The target was a helix-turn-helix protein from Rhodospirillales: MAYKKKPNPQPIQAAEPISRLLTPEEAGQLMGVAAQTLAHWRNRGCGPRYLTLTARCIRYDEAVLRAWLDSRIRASTAENEE

The starting binder was an antibody Fv: VH: QVQLVQSGAEVKKPGSSVKVSCKASGGTSGIPIWSWVRQAPGQGLEWMGWIIPTLRKENYAQKFQGRVIITADESSNTAYMELNSLKSEDTAVYYCAKTNYQLFMDDGKVKVRQTLIWGQGTMVTVSS VL: DIVLTQTPLSLPVSLGDQASISCRSSQSLLDSNGNNNLHWYLQKPGQSPKLLIYKASNRASGVPDRFSGSGSGTDFTLKISRVEAEDLGVYFCSQTDGSLRWTFGAGTKLELK

Predicted structure:
């Protein structure tokens, strides 16, 4: 019985680190806003970038979301009002 | 309504460590940054570092790098500052401060509103 | 590292005087949004610092209008138009840089003559 050895697969080469995909509810909890607020921002063309996996499946890349939050904090110069 | 309450005064020997807690009482919203600032008797204010738990980031002043550890427990709304290898020069009042970043939309853009509160301070005395 | 230099370090006044405190930064505090990230605090004996002025010229909530801040870039001034007894204490300027690191000036003690 002859047995063919498959060649070793090449290492997977990723251009970006693998990141967790968050639901709108999970993203909202991380950001301190409601998932509905995120939906309003998507409809208005603002807020963090998101993925449309299907017509009804919205996801947020966790690494992109955290970087976006970081940029908002660093760009904001409004100090407390109280 | 929101207040920061720090743990009580401590007396420590040189070479030991101290861990000061800072608990926020009352409701808070937004993304917190917990900062620690100290003040030696009769001296000015000295920033030690901060933690942003939501972003899993810390930043320490160069003077304290390697000696200070700042942590936070989001479930109990409490931050901690641990200072190791204490010297007499570390005798000071240690303050926590909490900045809350609240996201809101204005003019089609998402902006951030900040609030800042200070704890009452914790006296740490380092003596032989 | 950003260094904030306050002058004077001690400011004796009579009640009702105008007071002026200077803060000079070793680097520009003007950010890309056009804001000067320079803040002023008052610390009374035995108390935590209290924010008076943020972003050079904005009064924090509850701060009387006799306090005003001005300046841009590297040179900033806090003015008190008529000093009252509750204004006595130590004034600090502070900055928050692009990495959110804080720096404080050495302080200016406002005290009665």
């Amino acid at each position: 019985m002859a047995y063919k050895k498959k060649p070793n697969p090449q290492p997977i080469q990723a251009a970006e680190p693998i990141s967790r995909l968050l639901t709108p509810e999970e993203a909202g909890q991380l950001m301190g806003v409601a998932a509905q607020t995120l939906a309003h921002w998507r409809n208005r063309g603002c807020g963090p970038r998101y993925l449309t996996l299907t017509a009804r499946c919205i996801r947020y890349d966790e690494a992109v979301l955290r970087a976006w939050l970081d940029s908002r904090i660093r760009a904001s110069t409004a100090e407390n009002e109280e | 309504q929101v207040q920061l309450v720090q743990s009580g005064a401590e007396v420590k020997k040189p070479g030991s460590s101290v861990k000061v807690s800072c608990k926020a009482s009352g409701g808070t919203s937004g993304i917190p940054i917990w900062s620690w600032v100290r003040q030696a008797p009769g001296q000015g204010l000295e920033w030690m570092g901060w933690i942003i738990p939501t972003l899993r980031k810390e930043n320490y002043a160069q003077k304290f790098q390697g000696r200070v550890i700042i942590t936070a427990d989001e479930s109990s709304n409490t931050a901690y500052m641990e200072l190791n290898s204490l010297k007499s020069e570390d005798t000071a009042v240690y303050y926590c401060a909490k900045t809350n970043y609240q996201l809101f939309m204005d003019d089609g853009k998402v902006k951030v509103r900040q609030t800042l509160i200070w704890g009452q301070g914790t006296m740490v005395t380092v003596s032989s | 590292d950003i260094v904030l230099t306050q002058t004077p370090l001690s400011l004796p006044v009579s009640l009702g005087d105008q007071a002026s405190i200077s803060c000079r930064s070793s680097q520009s505090l003007l950010d890309s949004n056009g804001n000067n990230n320079l803040h002023w605090y008052l610390q009374k004996p035995g108390q935590s610092p209290k924010l008076l002025i943020y972003k050079a010229s904005n009064r924090a909530s509850g701060v009387p209008d006799r306090f005003s801040g001005s300046g841009s870039g590297t040179d900033f001034t806090l003015k008190i138009s008529r000093v009252e007894a509750e204004d006595l204490g130590v004034y600090f300027c502070s900055q928050t840089d692009g990495s959110l690191r804080w720096t404080f000036g050495a302080g200016t003690k406002l005290e009665l003559k």

Let's begin with the site. It offered a hydrophobic patch around Met31, Trp41, Trp68, Leu69 and Ile73, bordered by charges such as Arg44, Asp70 and Arg74, and a tail ending in acidic residues. H: and L: mark the binder's heavy and light chains, each numbered sequentially, while target residues have no prefix. Every structure here was modelled, and every binding outcome was predicted from those models rather than measured. Each step edited the best design so far, the incumbent.

## Step 1

Computationally, the binder carrying H:Ile31Val/H:Met105Leu bound comparably to the incumbent, the starting design. In CDR-H1, valine kept Leu69 and added Met31 and Ile73. In CDR-H3, leucine held Trp41 but lost methionine's reach to Arg44 and Cys46. Gains and losses may have cancelled.

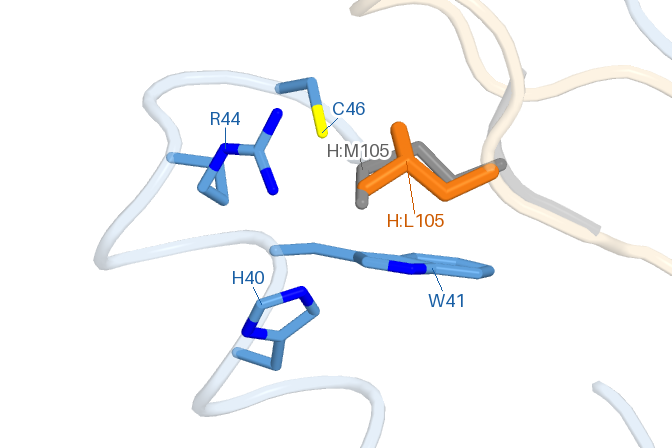
H:Met105Leu near His40, Trp41, Arg44 and Cys46, with the old side chain gray, the new one orange and target residues blue. Dashes in these pictures mark polar contacts in a single prediction; the discussion ignores those that don't recur across predictions.

## Step 2

The predicted effect of H:Tyr101Thr/H:Phe104Ser/L:Ser99Gly was that binding got neither stronger nor weaker. Threonine still rested against Ile73, while the other positions only grazed Trp41 and Arg74, before and after. Neither CDR-H3 aromatic ring seemed essential.

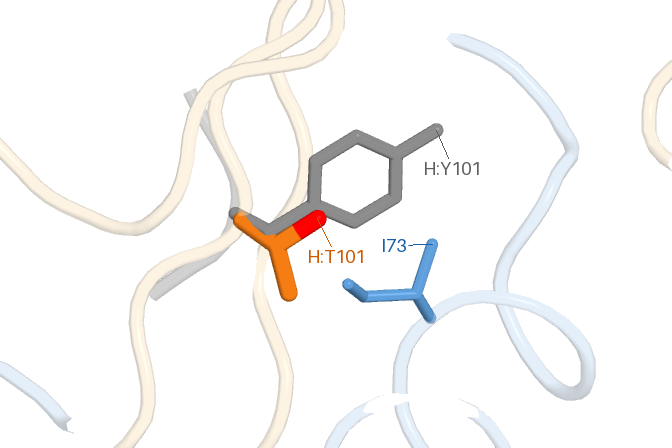
H:Tyr101Thr beside Ile73.

## Step 3

H:Leu103Met/L:Ser61Lys was predicted to be detrimental to binding. Methionine kept Met31 but traded Val33 and Arg72 for Trp41, Trp68 and Leu69, and in CDR-L2, lysine lost serine's contact with Glu82. Branched leucine may have suited the hydrophobic patch better than flexible methionine, though either edit could have been responsible.

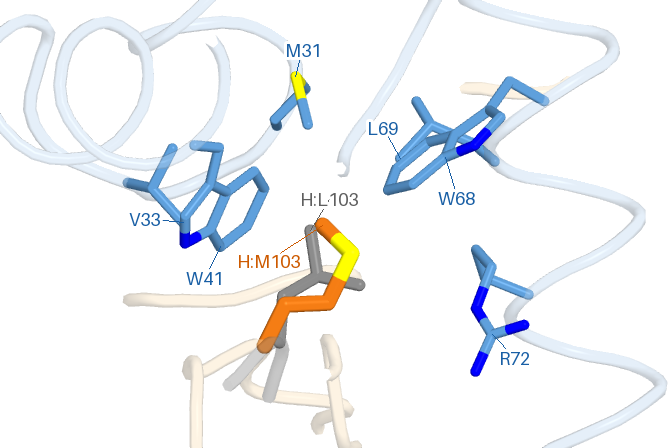
H:Leu103Met among Met31, Val33, Trp41, Trp68, Leu69 and Arg72.

## Step 4

In the models, H:Thr115Lys/L:Tyr54Gly/L:Ser99Asp bound more favorably than the incumbent, and replaced it. In CDR-L3, aspartate turned a glancing contact with Arg74 into a salt bridge. H:Lys115 brushed Glu81 where threonine had brushed Asn80, and removing the framework tyrosine gave up Glu79. The new charge pair was a plausible explanation, but it was never tested alone.

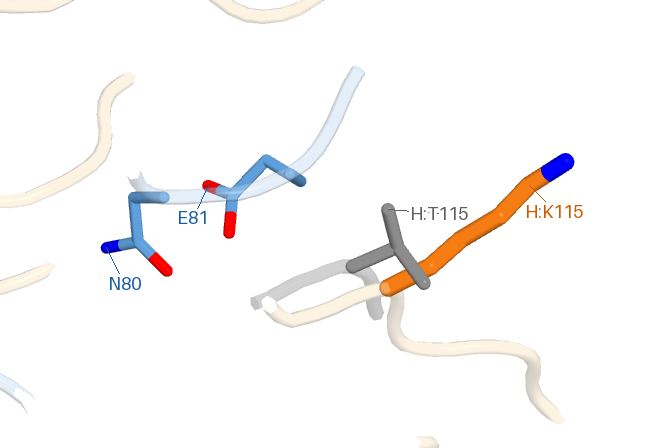
H:Thr115Lys near Asn80 and Glu81.

## Step 5

H:Thr54Arg/H:Arg56Trp/L:Ser61Asp was predicted to leave binding about the same. In CDR-H2, H:Arg54 added a hydrogen bond to the Leu30 backbone. Tryptophan gave up the Glu62 salt bridge but also removed a positive charge beside Arg66, perhaps an even trade. L:Asp61 settled against Glu82.

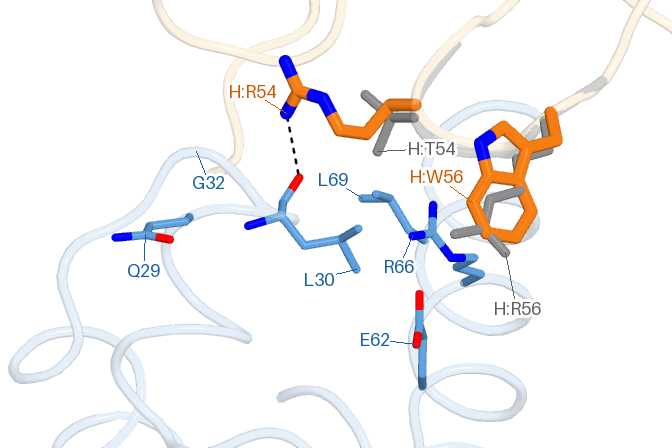
H:Thr54Arg/H:Arg56Trp near Leu30, Glu62 and Arg66.

## Step 6

H:Tyr101Phe/H:Val110Ala/L:Gly98Leu was expected to be very detrimental to binding. Phenylalanine kept Ile73 and added Ser76, but alanine lost Cys46, and L:Leu98 lost the hydrogen bond between glycine's backbone and Arg74. Alanine probably left the space beside Trp41 and Trp68 underfilled, although the light-chain edit may have contributed.

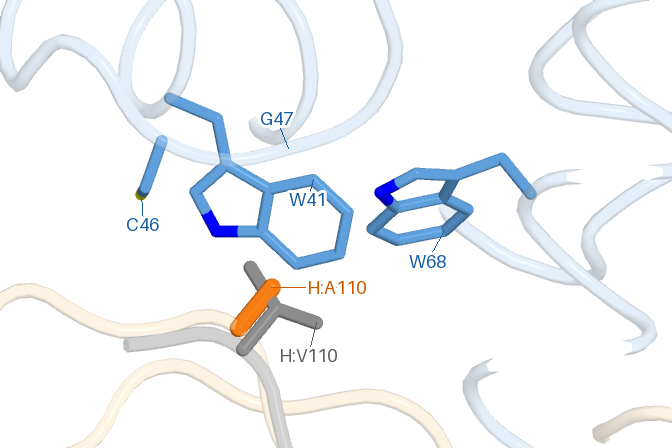
H:Val110Ala near Trp41, Cys46 and Trp68.

## Step 7

Computationally, H:Ile31Val/H:Phe104Tyr/H:Val110Ala bound far less favorably than the incumbent. H:Val31 added Met31, and tyrosine remained as peripheral to Trp41 as phenylalanine had been. Alanine now lost both Trp41 and Cys46, keeping only Trp68. Its presence in another large predicted drop strengthened the case for bulk at H:110.

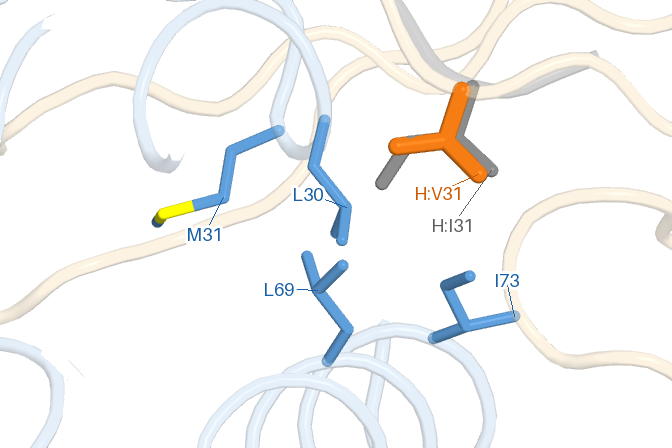
H:Ile31Val among Leu30, Met31, Leu69 and Ile73.

## Step 8

The expected effect of H:Tyr101Lys/H:Val110Leu/L:Gly98His was little change in binding. Lysine stayed against Ile73 and hydrogen-bonded to its backbone. Leucine retained Trp41 and Trp68 but lost Cys46, and histidine lost the hydrogen bond to Arg74. Notice that these same losses had occurred in step 6, which suggested that side-chain volume at H:110 mattered more than either contact.

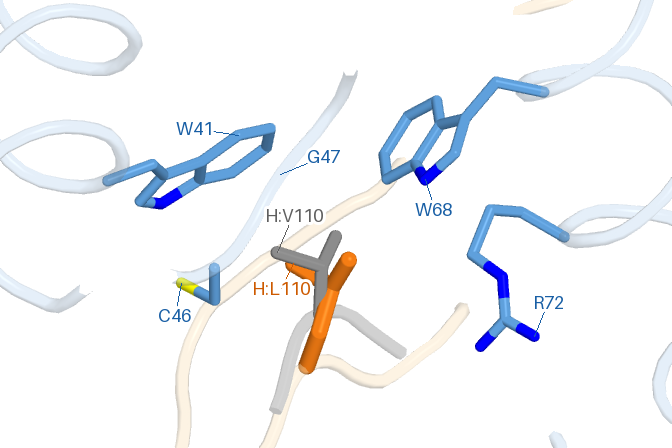
H:Val110Leu near Trp41, Cys46 and Trp68.

## Step 9

H:Ser29Arg/H:Ile31Val/L:Asn35Trp was predicted to be unfavorable for binding. Arginine, like serine, only skimmed Gly32, and valine again added Met31. In CDR-L1, asparagine had touched Thr77 and hydrogen-bonded to its backbone, whereas tryptophan made no lasting contact. Losing that small polar partner for the tail was the most evident cost.

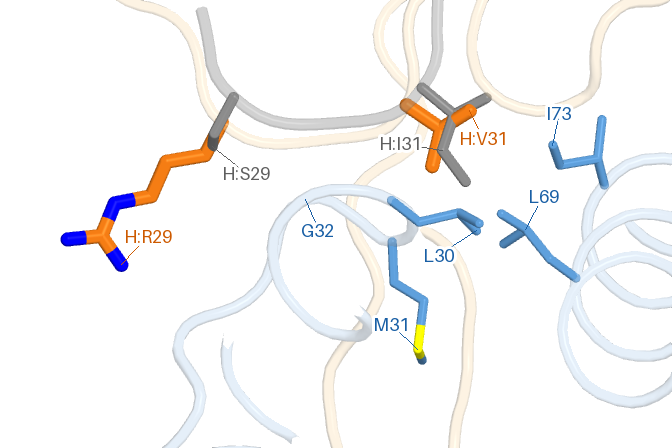
H:Ser29Arg/H:Ile31Val near Met31, Gly32, Leu69 and Ile73.

## Step 10

The binder carrying H:Met105Glu/H:Gln114Thr was computed to bind better, and became the incumbent. Glutamate gave up methionine's contacts with His40 and Cys46, stayed against Trp41 and formed a salt bridge with Arg44. At H:114, a backbone-to-backbone hydrogen bond with Glu81 gave way to a bond to the Glu79 backbone. Matching the charge of Arg44 plausibly helped, though the edits were not separated.

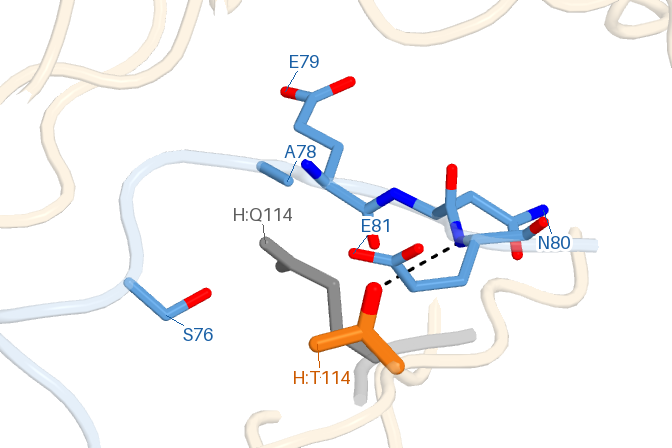
H:Gln114Thr near Ala78, Glu79, Asn80 and Glu81.

## Step 11

The predicted effect of H:Tyr101Lys/H:Leu103Thr/L:Ser94Arg was weaker binding. Lysine kept Ile73, and L:94 had no stable contact in either form. Leucine had nestled among Met31, Val33, Trp68 and Arg72, but threonine merely grazed Val33 and Trp41. It was probably too short and polar for that patch.

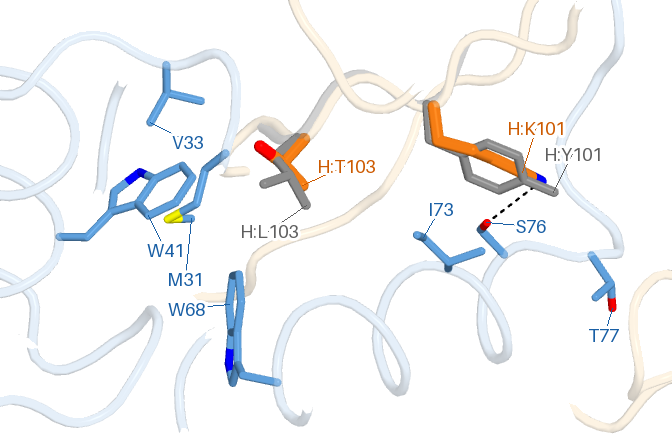
H:Tyr101Lys/H:Leu103Thr near Met31, Val33, Trp41, Trp68 and Ile73.

## Step 12

H:Ile31Val/H:Thr114Arg/L:Gly54Tyr was expected to be neutral for binding. Arginine exchanged the Glu79 bond for a salt bridge with Glu81 and hydrogen bonds to the Thr77 and Asn80 backbones. The restored tyrosine met Asn80, and valine added Met31. These richer contacts did not explain the flat result, although a mobile tail might offer little reward for them.

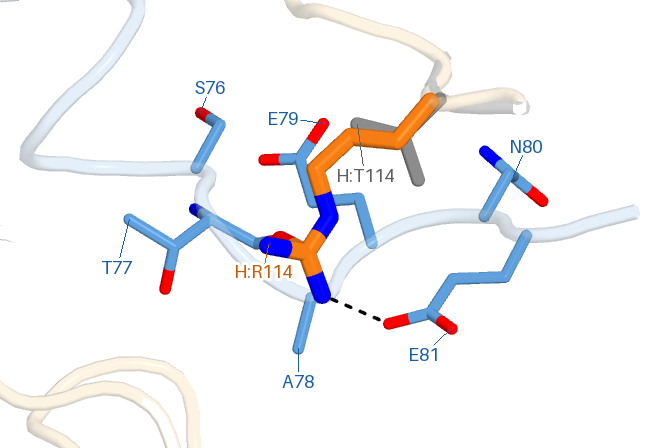
H:Thr114Arg near Thr77, Ala78, Glu79, Asn80 and Glu81.

## Step 13

Computationally, H:Tyr101Trp/H:Glu105Phe/H:Val110Ile bound less favorably than the incumbent. Tryptophan added Arg72 and a hydrogen bond to Ser76, and isoleucine kept valine's partners. Phenylalanine gained His40 and Cys46 but sacrificed the Arg44 salt bridge. Meanwhile, H:Leu103 slipped from Met31, Val33 and Arg72 toward Trp41. The lost charge pair, crowding within the loop, or both could have been the cause.

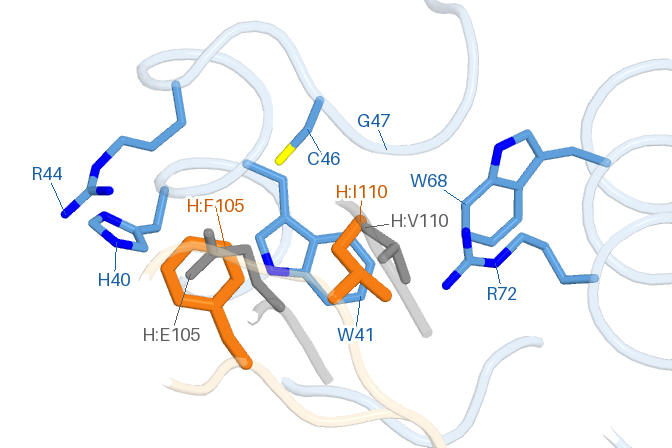
H:Glu105Phe/H:Val110Ile near His40, Trp41, Arg44, Cys46 and Trp68.

## Step 14

The computed effect of H:Thr114Val/H:Leu116Tyr/L:Asp31Ser was much weaker binding. Valine, shaped like threonine but lacking its hydroxyl, lost the bond to Glu79 and only brushed the tail. L:Ser31 lost a faint contact with Thr77, and H:116 had no stable contact either way. The missing hydrogen bond may have mattered, but these small changes hardly accounted for the size of the drop.

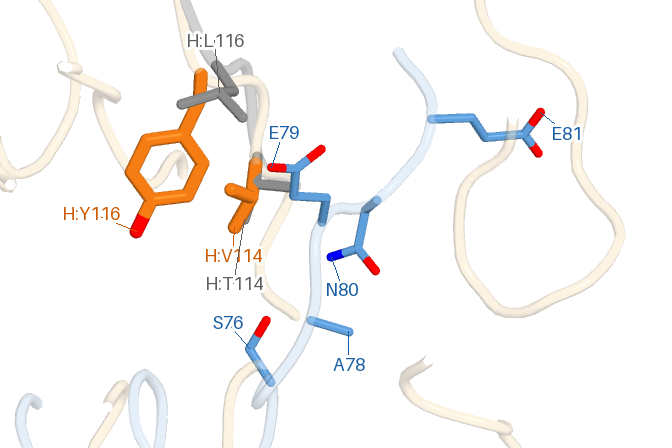
H:Thr114Val/H:Leu116Tyr near Ser76, Ala78, Glu79 and Asn80.

## Step 15

H:Ile33Leu/H:Thr114Arg/L:Gly54Tyr was predicted to be beneficial for binding, and this design became the incumbent. Arginine dropped the Glu79 bond and simply lay against Ala78, tyrosine met Glu81, and leucine lost a faint contact with Ile73. Step 12 had differed only in carrying H:Ile31Val instead of H:Ile33Leu, which pointed to CDR-H1. Perhaps leucine changed how the loops sat, but the contacts did not explain the gain.

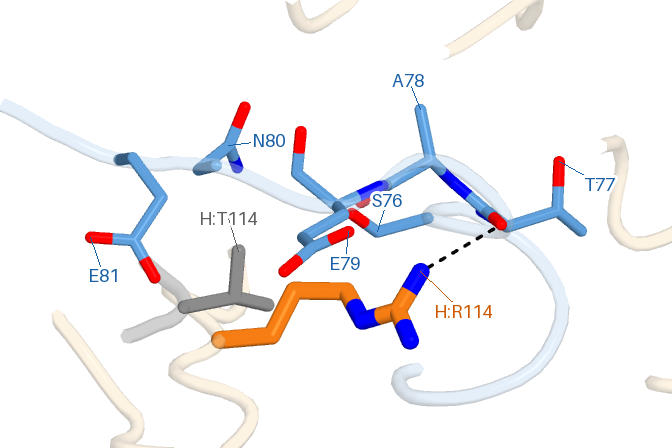
H:Thr114Arg near Ala78, Glu79 and Glu81.

## Step 16

In the models, H:Leu55Phe/H:Arg114His/L:Gly98Ala bound far less favorably than the incumbent. In CDR-H2, phenylalanine kept Leu69, gained Ile73 and bonded to Arg66 through its backbone, but lost leucine's close fit against Arg66 and Asp70. Histidine kept Ala78 and hydrogen-bonded to Ser76. Alanine lost the bond to Arg74, a loss tolerated in step 8, so the bulky ring at H:55 was a reasonable but unproven suspect.

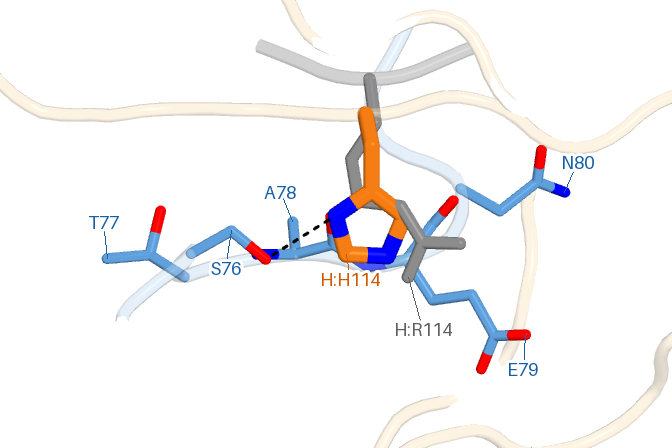
H:Arg114His near Ser76 and Ala78.

## What the target wants

The best design came from step 15: VH: QVQLVQSGAEVKKPGSSVKVSCKASGGTSGIPLWSWVRQAPGQGLEWMGWIIPTLRKENYAQKFQGRVIITADESSNTAYMELNSLKSEDTAVYYCAKTNYQLFEDDGKVKVRRKLIWGQGTMVTVSS VL: DIVLTQTPLSLPVSLGDQASISCRSSQSLLDSNGNNNLHWYLQKPGQSPKLLIYKASNRASGVPDRFSGSGSGTDFTLKISRVEAEDLGVYFCSQTDGDLRWTFGAGTKLELK

It differed from the start by H:Ile33Leu/H:Met105Glu/H:Gln114Arg/H:Thr115Lys/L:Ser99Asp. It was predicted to bind far better, with a confidently modelled interface.

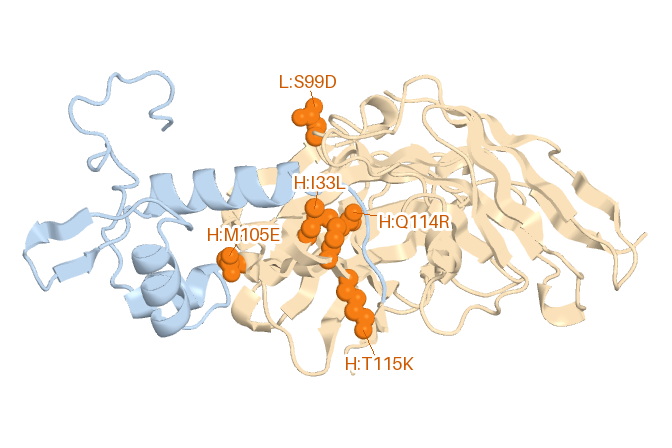
The whole final complex, with the target pale blue, the binder pale orange and side chains that differ from the start as orange spheres.

So what should we take away, remembering that edits always came in groups? The predictions favored branched hydrophobic side chains on the central patch: H:Leu103 among Met31, Val33, Trp68 and Leu69, valine or leucine at H:110 against Trp41 and Trp68, and H:Leu55 against Leu69. Around that patch they favored complementary charges, with H:Glu105 facing Arg44 and L:Asp99 facing Arg74, alongside the original pairing of H:Lys57 with Asp70.

Along the tail, they favored polar residues, such as arginine or threonine at H:114 and asparagine at L:35, though extra contacts there were no guarantee of a gain. H:101 tolerated varied side chains that reached Ile73, and glycine remained the safest choice at L:98.

The clearest thing to avoid was alanine at H:110. More tentatively, the predictions argued against methionine or threonine at H:103, valine or histidine at H:114, and aromatic rings at H:55, H:105 or L:35.